# Nanobody mutations against a bacterial PIN domain-containing protein

Target, a bacterial PIN domain-containing protein: MSYLLDTHVFLWALSNPDRIRSEIRALILNPLYPVFISAISAVEISIKQTLGKLQAPNNLEQEIEKRGFQTLALEYRHGARLRHLPNHHQDPFDRLLLAQALEESLTLITHDKKLTSYSAKVLLT

Starting nanobody (sequential numbering, not Kabat or IMGT): QVQLVETGGGLVQAGGSLRLSCVASGGTFSTLPMGWFRQAPGKERDFVAGILAGNGNTYYQDSVKGRFTISRDNAKNTVYLQMNSLKPEDTAVYYCKAVNVNSRRPSLNYDVWGRGTLVTVSS

All structures and binding changes below were computed, and none was checked by measurement.

## Gly50Leu/Ser107Asp

In the Gly50Leu/Ser107Asp mutant, predicted recognition of the target was far poorer, with no reliable binding pose. Binder Gly50 had grazed target Pro31 and Leu32, while Ser107 in CDR3 had hydrogen-bonded to target Glu104. Leucine may have been too bulky, or aspartate may have repelled the glutamate.

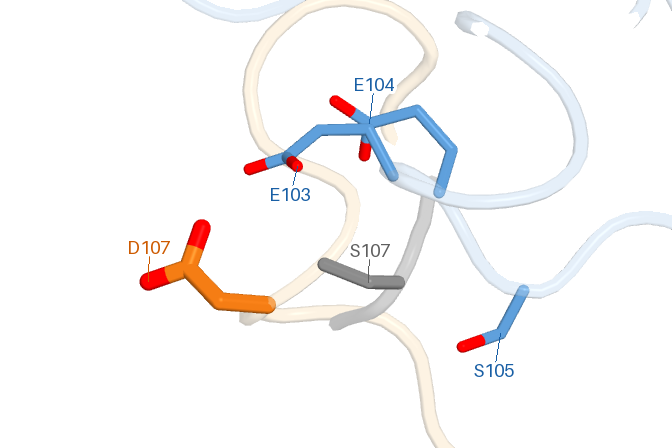
Ser107Asp overlaid on the earlier pose near target Glu103, Glu104 and Ser105, with the old side chain gray, the new one orange and the target blue. The close-ups each come from a single predicted structure, whose polar contacts are dashed; the text goes by what most predictions agree on, which may be fewer bonds.

## Ile51Thr/Ser103Gly/Pro106Ile

With Ile51Thr/Ser103Gly/Pro106Ile, the binder was predicted to bind much less strongly, and could not be docked convincingly. Its Ile51 and Ser103 had been marginal contacts, but Pro106 had nestled against target Phe36, Leu72, Glu104 and Leu106. Removing a rigid proline while adding a flexible glycine may have loosened CDR3.

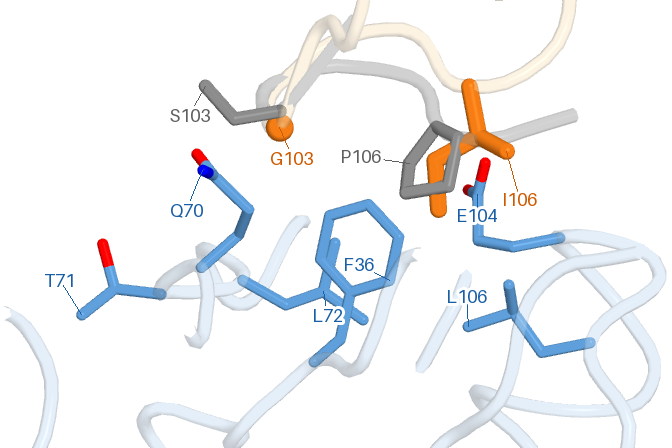
Pro106Ile and Ser103Gly with target Phe36, Gln70, Leu72, Glu104 and Leu106.

## Leu52Asn

For Leu52Asn, predicted affinity rose over the starting design, making this the best design so far. In CDR2, leucine had rested against target Pro31 and Gly68, and asparagine kept only Pro31. Binder Asn55 gained a hydrogen bond to the backbone of target Glu65, while binder Tyr59 lost contact with Pro31. A small polar residue may have let the loop settle better beside the target's backbone.

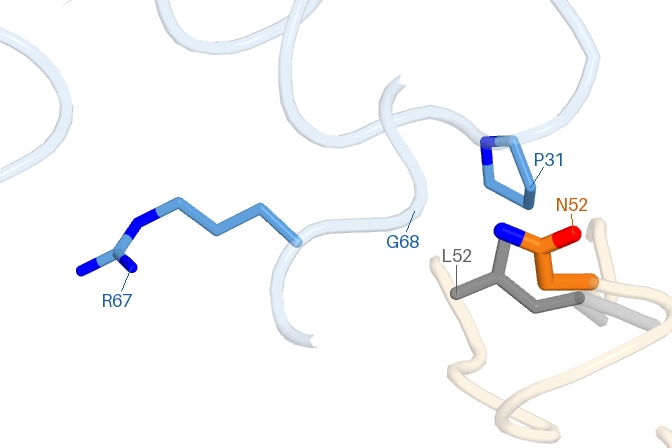
Leu52Asn beside target Pro31, Arg67 and Gly68.

## Tyr59Glu/Asn102Phe

In the Tyr59Glu/Asn102Phe mutant, modelled recognition was much poorer, and no dependable pose emerged. Binder Tyr59 had covered target Ala26, Leu29 and Asn30, whereas Asn102 had only brushed target Phe36. Putting a charge on that partly hydrophobic surface was a plausible cause, though the new phenylalanine could also have interfered.

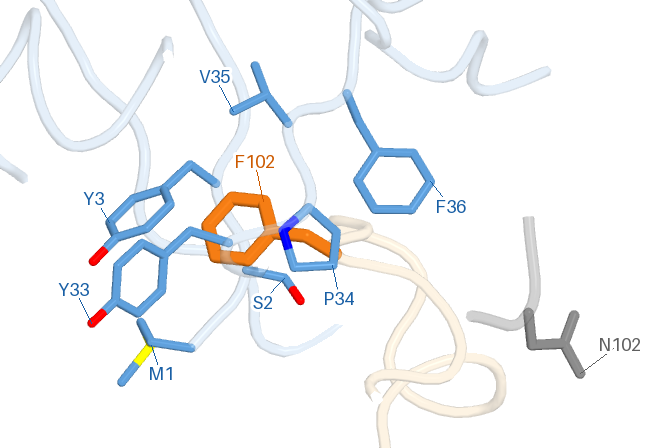
Asn102Phe overlaid on the earlier pose, near target Ser2, Pro34 and Phe36.

## Val99Leu

Given Val99Leu, the binder was expected to bind less strongly. Both side chains at this CDR3 position contacted target Leu32 and Pro34, but nearby binder Val101 lost its contact with target Gln70. The longer leucine probably disturbed a fit that compact valine already satisfied.

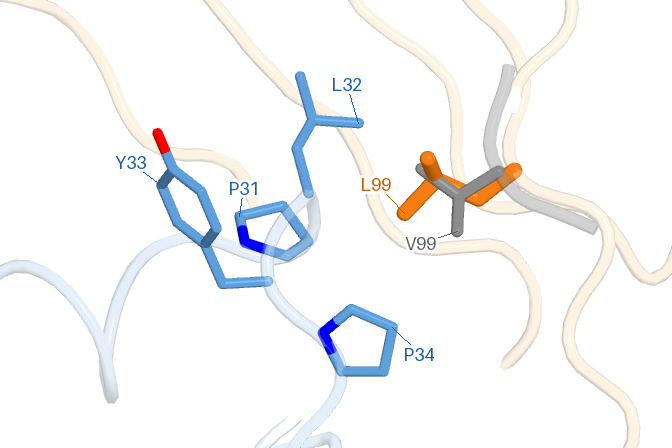
Val99Leu against target Leu32 and Pro34.

## Gly35Phe

For Gly35Phe, computed affinity fell sharply. Glycine in CDR1 had lain just within reach of target Leu32, whereas phenylalanine pressed on target Pro31 and the pose shifted. CDR3 gained contacts with target Ala73 and Glu75, but binder Phe47, Asn52 and Asn55 lost theirs with target Asn30, Pro31 and Glu65, respectively. Apparently the original pose had no room for a ring here.

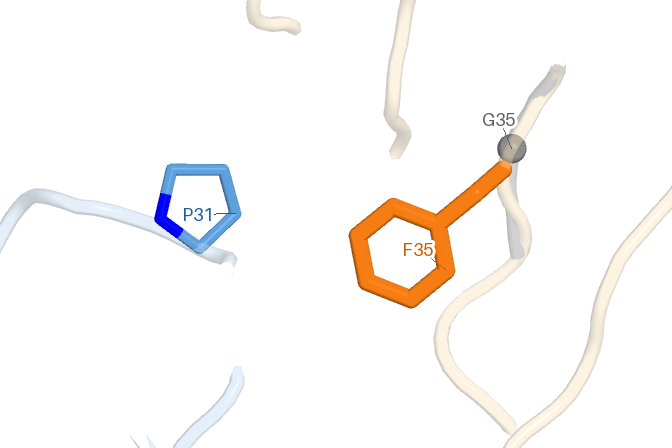
Gly35Phe beside target Pro31, with the old binder overlaid on the new pose.

## Pro33Arg/Gly54Arg/Asn55Thr

In the Pro33Arg/Gly54Arg/Asn55Thr mutant, predicted recognition was better, and it became the best design so far. Proline in CDR1 had hardly met the target. Arg33 lay along target Pro31, Leu32 and Pro34 and hydrogen-bonded to the backbones of Pro31 and Gly68, a good use of arginine's long stem and hydrogen-donating tip.

In CDR2, Arg54 formed a salt bridge with target Glu65 where glycine had made no lasting contact. Thr55 gave up asparagine's bonds to the backbones of target Glu65 and Lys66, while binder Asn57 gained one to the backbone of target Arg67. The gains seemed to outweigh the losses, but no single mutation could be credited.

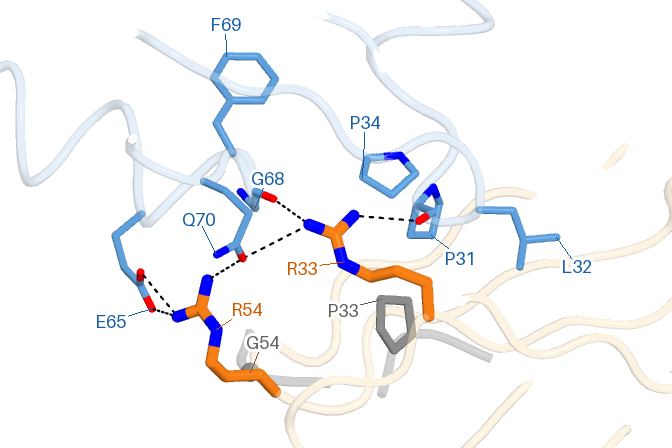
Pro33Arg and Gly54Arg with target Pro31, Leu32, Pro34, Glu65 and Gly68.

## Thr31Asn/Met34Leu

With Thr31Asn/Met34Leu, the binder was predicted to bind more strongly, and both CDR1 mutations were carried forward. Binder position 31 had no stable contact before or after, position 34 still only skimmed target Leu32, and binder Asn57 lost its bond to target Arg67. The contacts did not explain the gain.

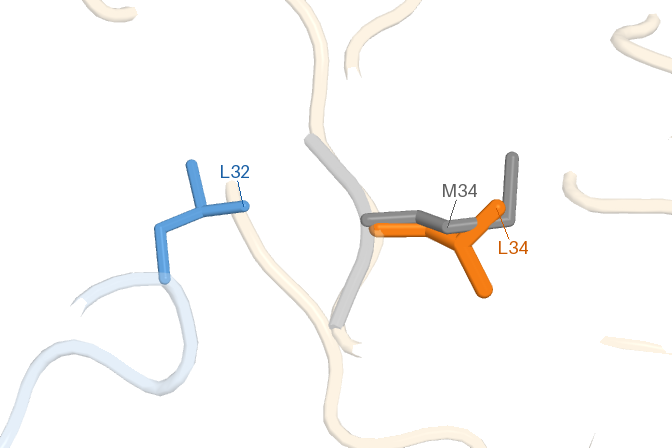
Met34Leu near target Leu32.

## Lys97Arg/Ser107Gln

For Lys97Arg/Ser107Gln, predicted affinity stayed about level with the best design so far, so neither mutation was kept. Binder position 97 remained at the fringe of target Leu32. Gln107 lost serine's side-chain hydrogen bond to target Glu104 but preserved those made by its own backbone, which may be why the swap was tolerated.

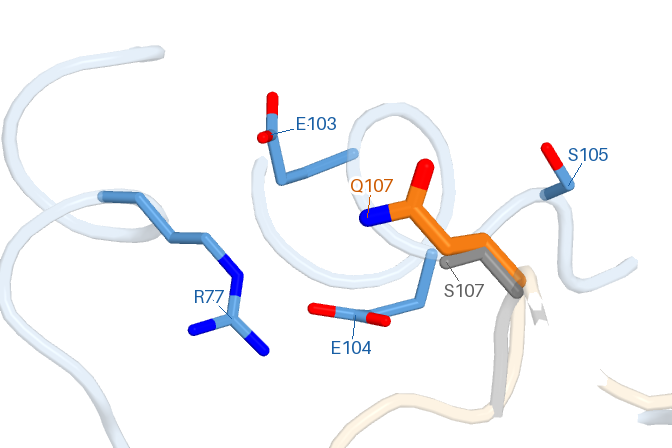
Ser107Gln with target Arg77, Glu103, Glu104 and Ser105.

## Leu34Met/Ala53Val/Asn109Thr

In the Leu34Met/Ala53Val/Asn109Thr mutant, modelled recognition was essentially intact, and the best design so far stood. The restored Met34 grazed target Leu32 as leucine had, and binder position 53 still had no persistent contact. Thr109 lost asparagine's hydrogen bond to target Ser2, suggesting that this bond mattered little.

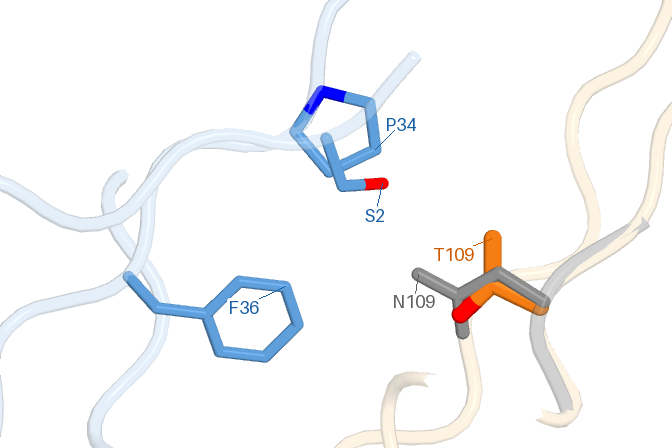
Asn109Thr near target Ser2, Pro34 and Phe36.

## Arg54Lys/Val101Gly/Asn109Val

Carrying Arg54Lys/Val101Gly/Asn109Val, the binder was expected to bind about as strongly, and the mutations were not adopted. Lys54 dropped the salt bridge to target Glu65, Gly101 gave up most of valine's contact with target Pro34 and Gln70, and Val109 could not hydrogen-bond to target Ser2.

Binder Arg105 also moved away from target Arg77, and Ser107 lost its backbone-to-backbone bond with target Glu104. Relief of the arginine repulsion, plus a new bond from the backbone of binder Asn102 to target Gln70, may have compensated.

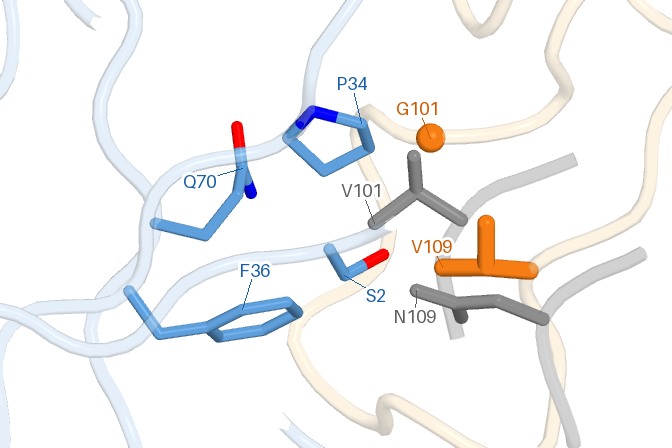
Val101Gly and Asn109Val with target Ser2, Pro34, Phe36 and Gln70.

## Asn52Glu/Val99Arg/Arg105Lys

For Asn52Glu/Val99Arg/Arg105Lys, computed affinity dropped steeply. Binder Glu52 touched the target only lightly, as asparagine by then did, and Lys105 kept a positive charge near target Arg77 while losing the close packing. Arg99 hydrogen-bonded to the backbones of target Met1 and Leu32 but lost valine's hydrophobic contact with Leu32. Together with Val99Leu, this suggested that position 99 disfavored longer side chains, although the other mutations may have contributed.

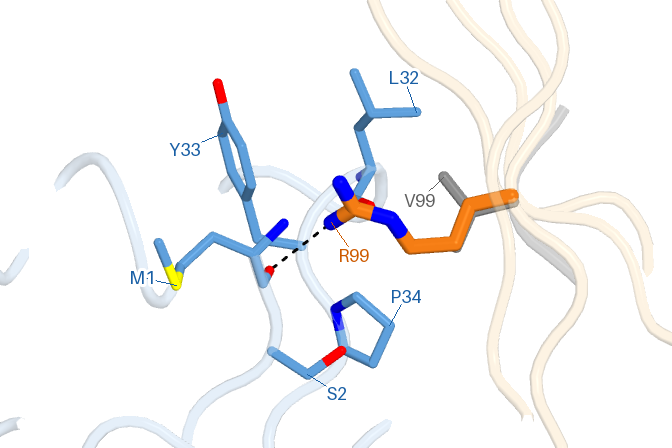
Val99Arg with target Met1, Leu32 and Pro34.

## Ile51Arg/Pro106Phe

In the Ile51Arg/Pro106Phe mutant, predicted recognition was far poorer. Binder position 51 remained peripheral to target Pro31, and Phe106 met the same target residues as proline. Binder Arg105 left target Arg77 and Ser107 lost its backbone-to-backbone bond, but both changes had been tolerated in an earlier mutant. The cause may instead have been the loss of proline's rigidity, or a charge at position 51, which usually faces the nanobody's core.

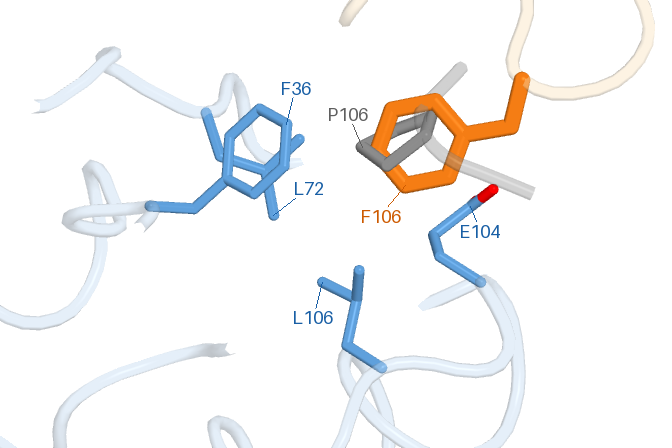
Pro106Phe against target Phe36, Leu72, Glu104 and Leu106.

## Arg33Phe/Ser103Tyr

With Arg33Phe/Ser103Tyr, the binder was predicted to bind much less strongly. Phe33 still lay against target Pro31 and Pro34, but lost Leu32 and could not supply arginine's hydrogen bonds to the Pro31 and Gly68 backbones. Both new rings contacted target Gln70, while binder Val101 lost it. The missing bonds, crowding around Gln70, or both could have been responsible.

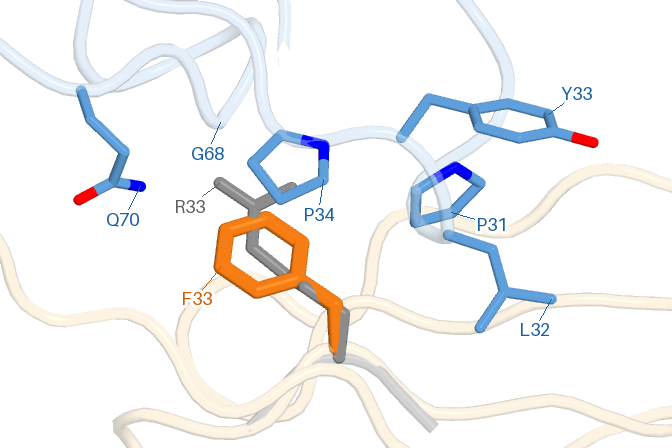
Arg33Phe with target Pro31, Leu32, Pro34, Gly68 and Gln70.

## Lys97Arg

For Lys97Arg alone, predicted affinity stayed about level, and the mutation was not kept. Arginine preserved the charge and, like lysine, scarcely reached target Leu32. Binder Arg54 gained a hydrogen bond to the backbone of target Phe69 and binder Val101 picked up target Phe36, with no evident benefit.

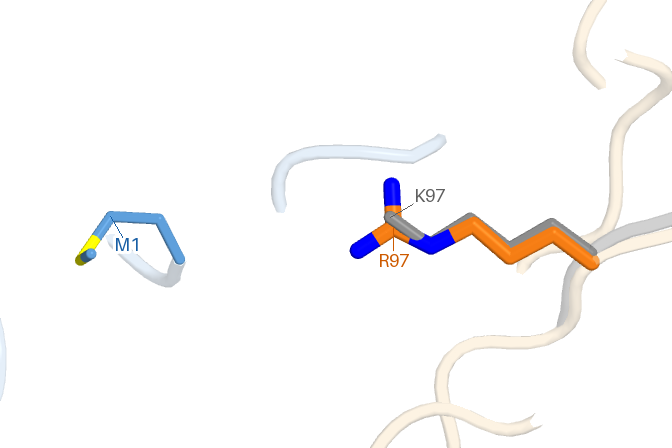
Lys97Arg near target Met1.

## The final design and what the target wants

The best design overall carried Thr31Asn/Pro33Arg/Met34Leu/Leu52Asn/Gly54Arg/Asn55Thr. It had a confidently modelled interface and was predicted to bind far better than the start.

Final sequence: QVQLVETGGGLVQAGGSLRLSCVASGGTFSNLRLGWFRQAPGKERDFVAGINARTGNTYYQDSVKGRFTISRDNAKNTVYLQMNSLKPEDTAVYYCKAVNVNSRRPSLNYDVWGRGTLVTVSS

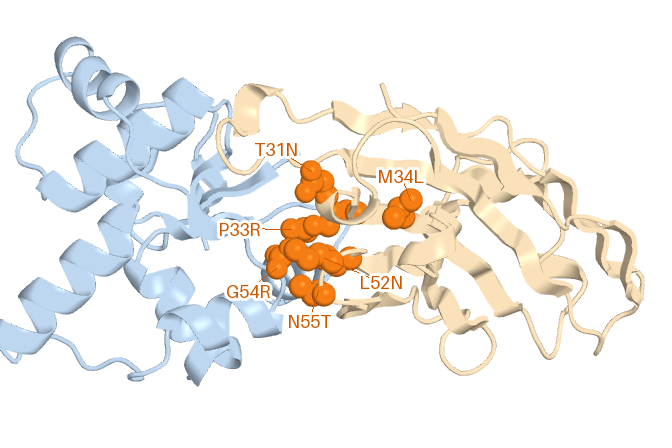
The final complex, with the target pale blue, the binder pale orange and side chains that differ from the start as orange spheres.

The predictions favored a close, largely hydrophobic fit around target Leu29 to Pro34, supplied by binder framework residues Phe37 and Phe47, aromatic Tyr59 and compact Val99, with glycine leaving room at 35. Binder Arg33 added hydrogen bonds to the target's backbone, and small, polar Asn52 did better than leucine. Across the interface, the favored designs held binder Pro106 against target Phe36, Leu72 and Leu106, with an uncharged polar residue at 107 bonding to target Glu104. Binder positions 53, 97, 101 and 109 looked more forgiving, and the Arg54 salt bridge did not appear essential.

The clearest things to avoid, by these predictions, were a bulky ring at binder position 35 and a longer side chain at 99. Replacing Arg33, Tyr59 or Pro106, or putting an acid at 107, also looked risky, though each was tried only alongside other mutations.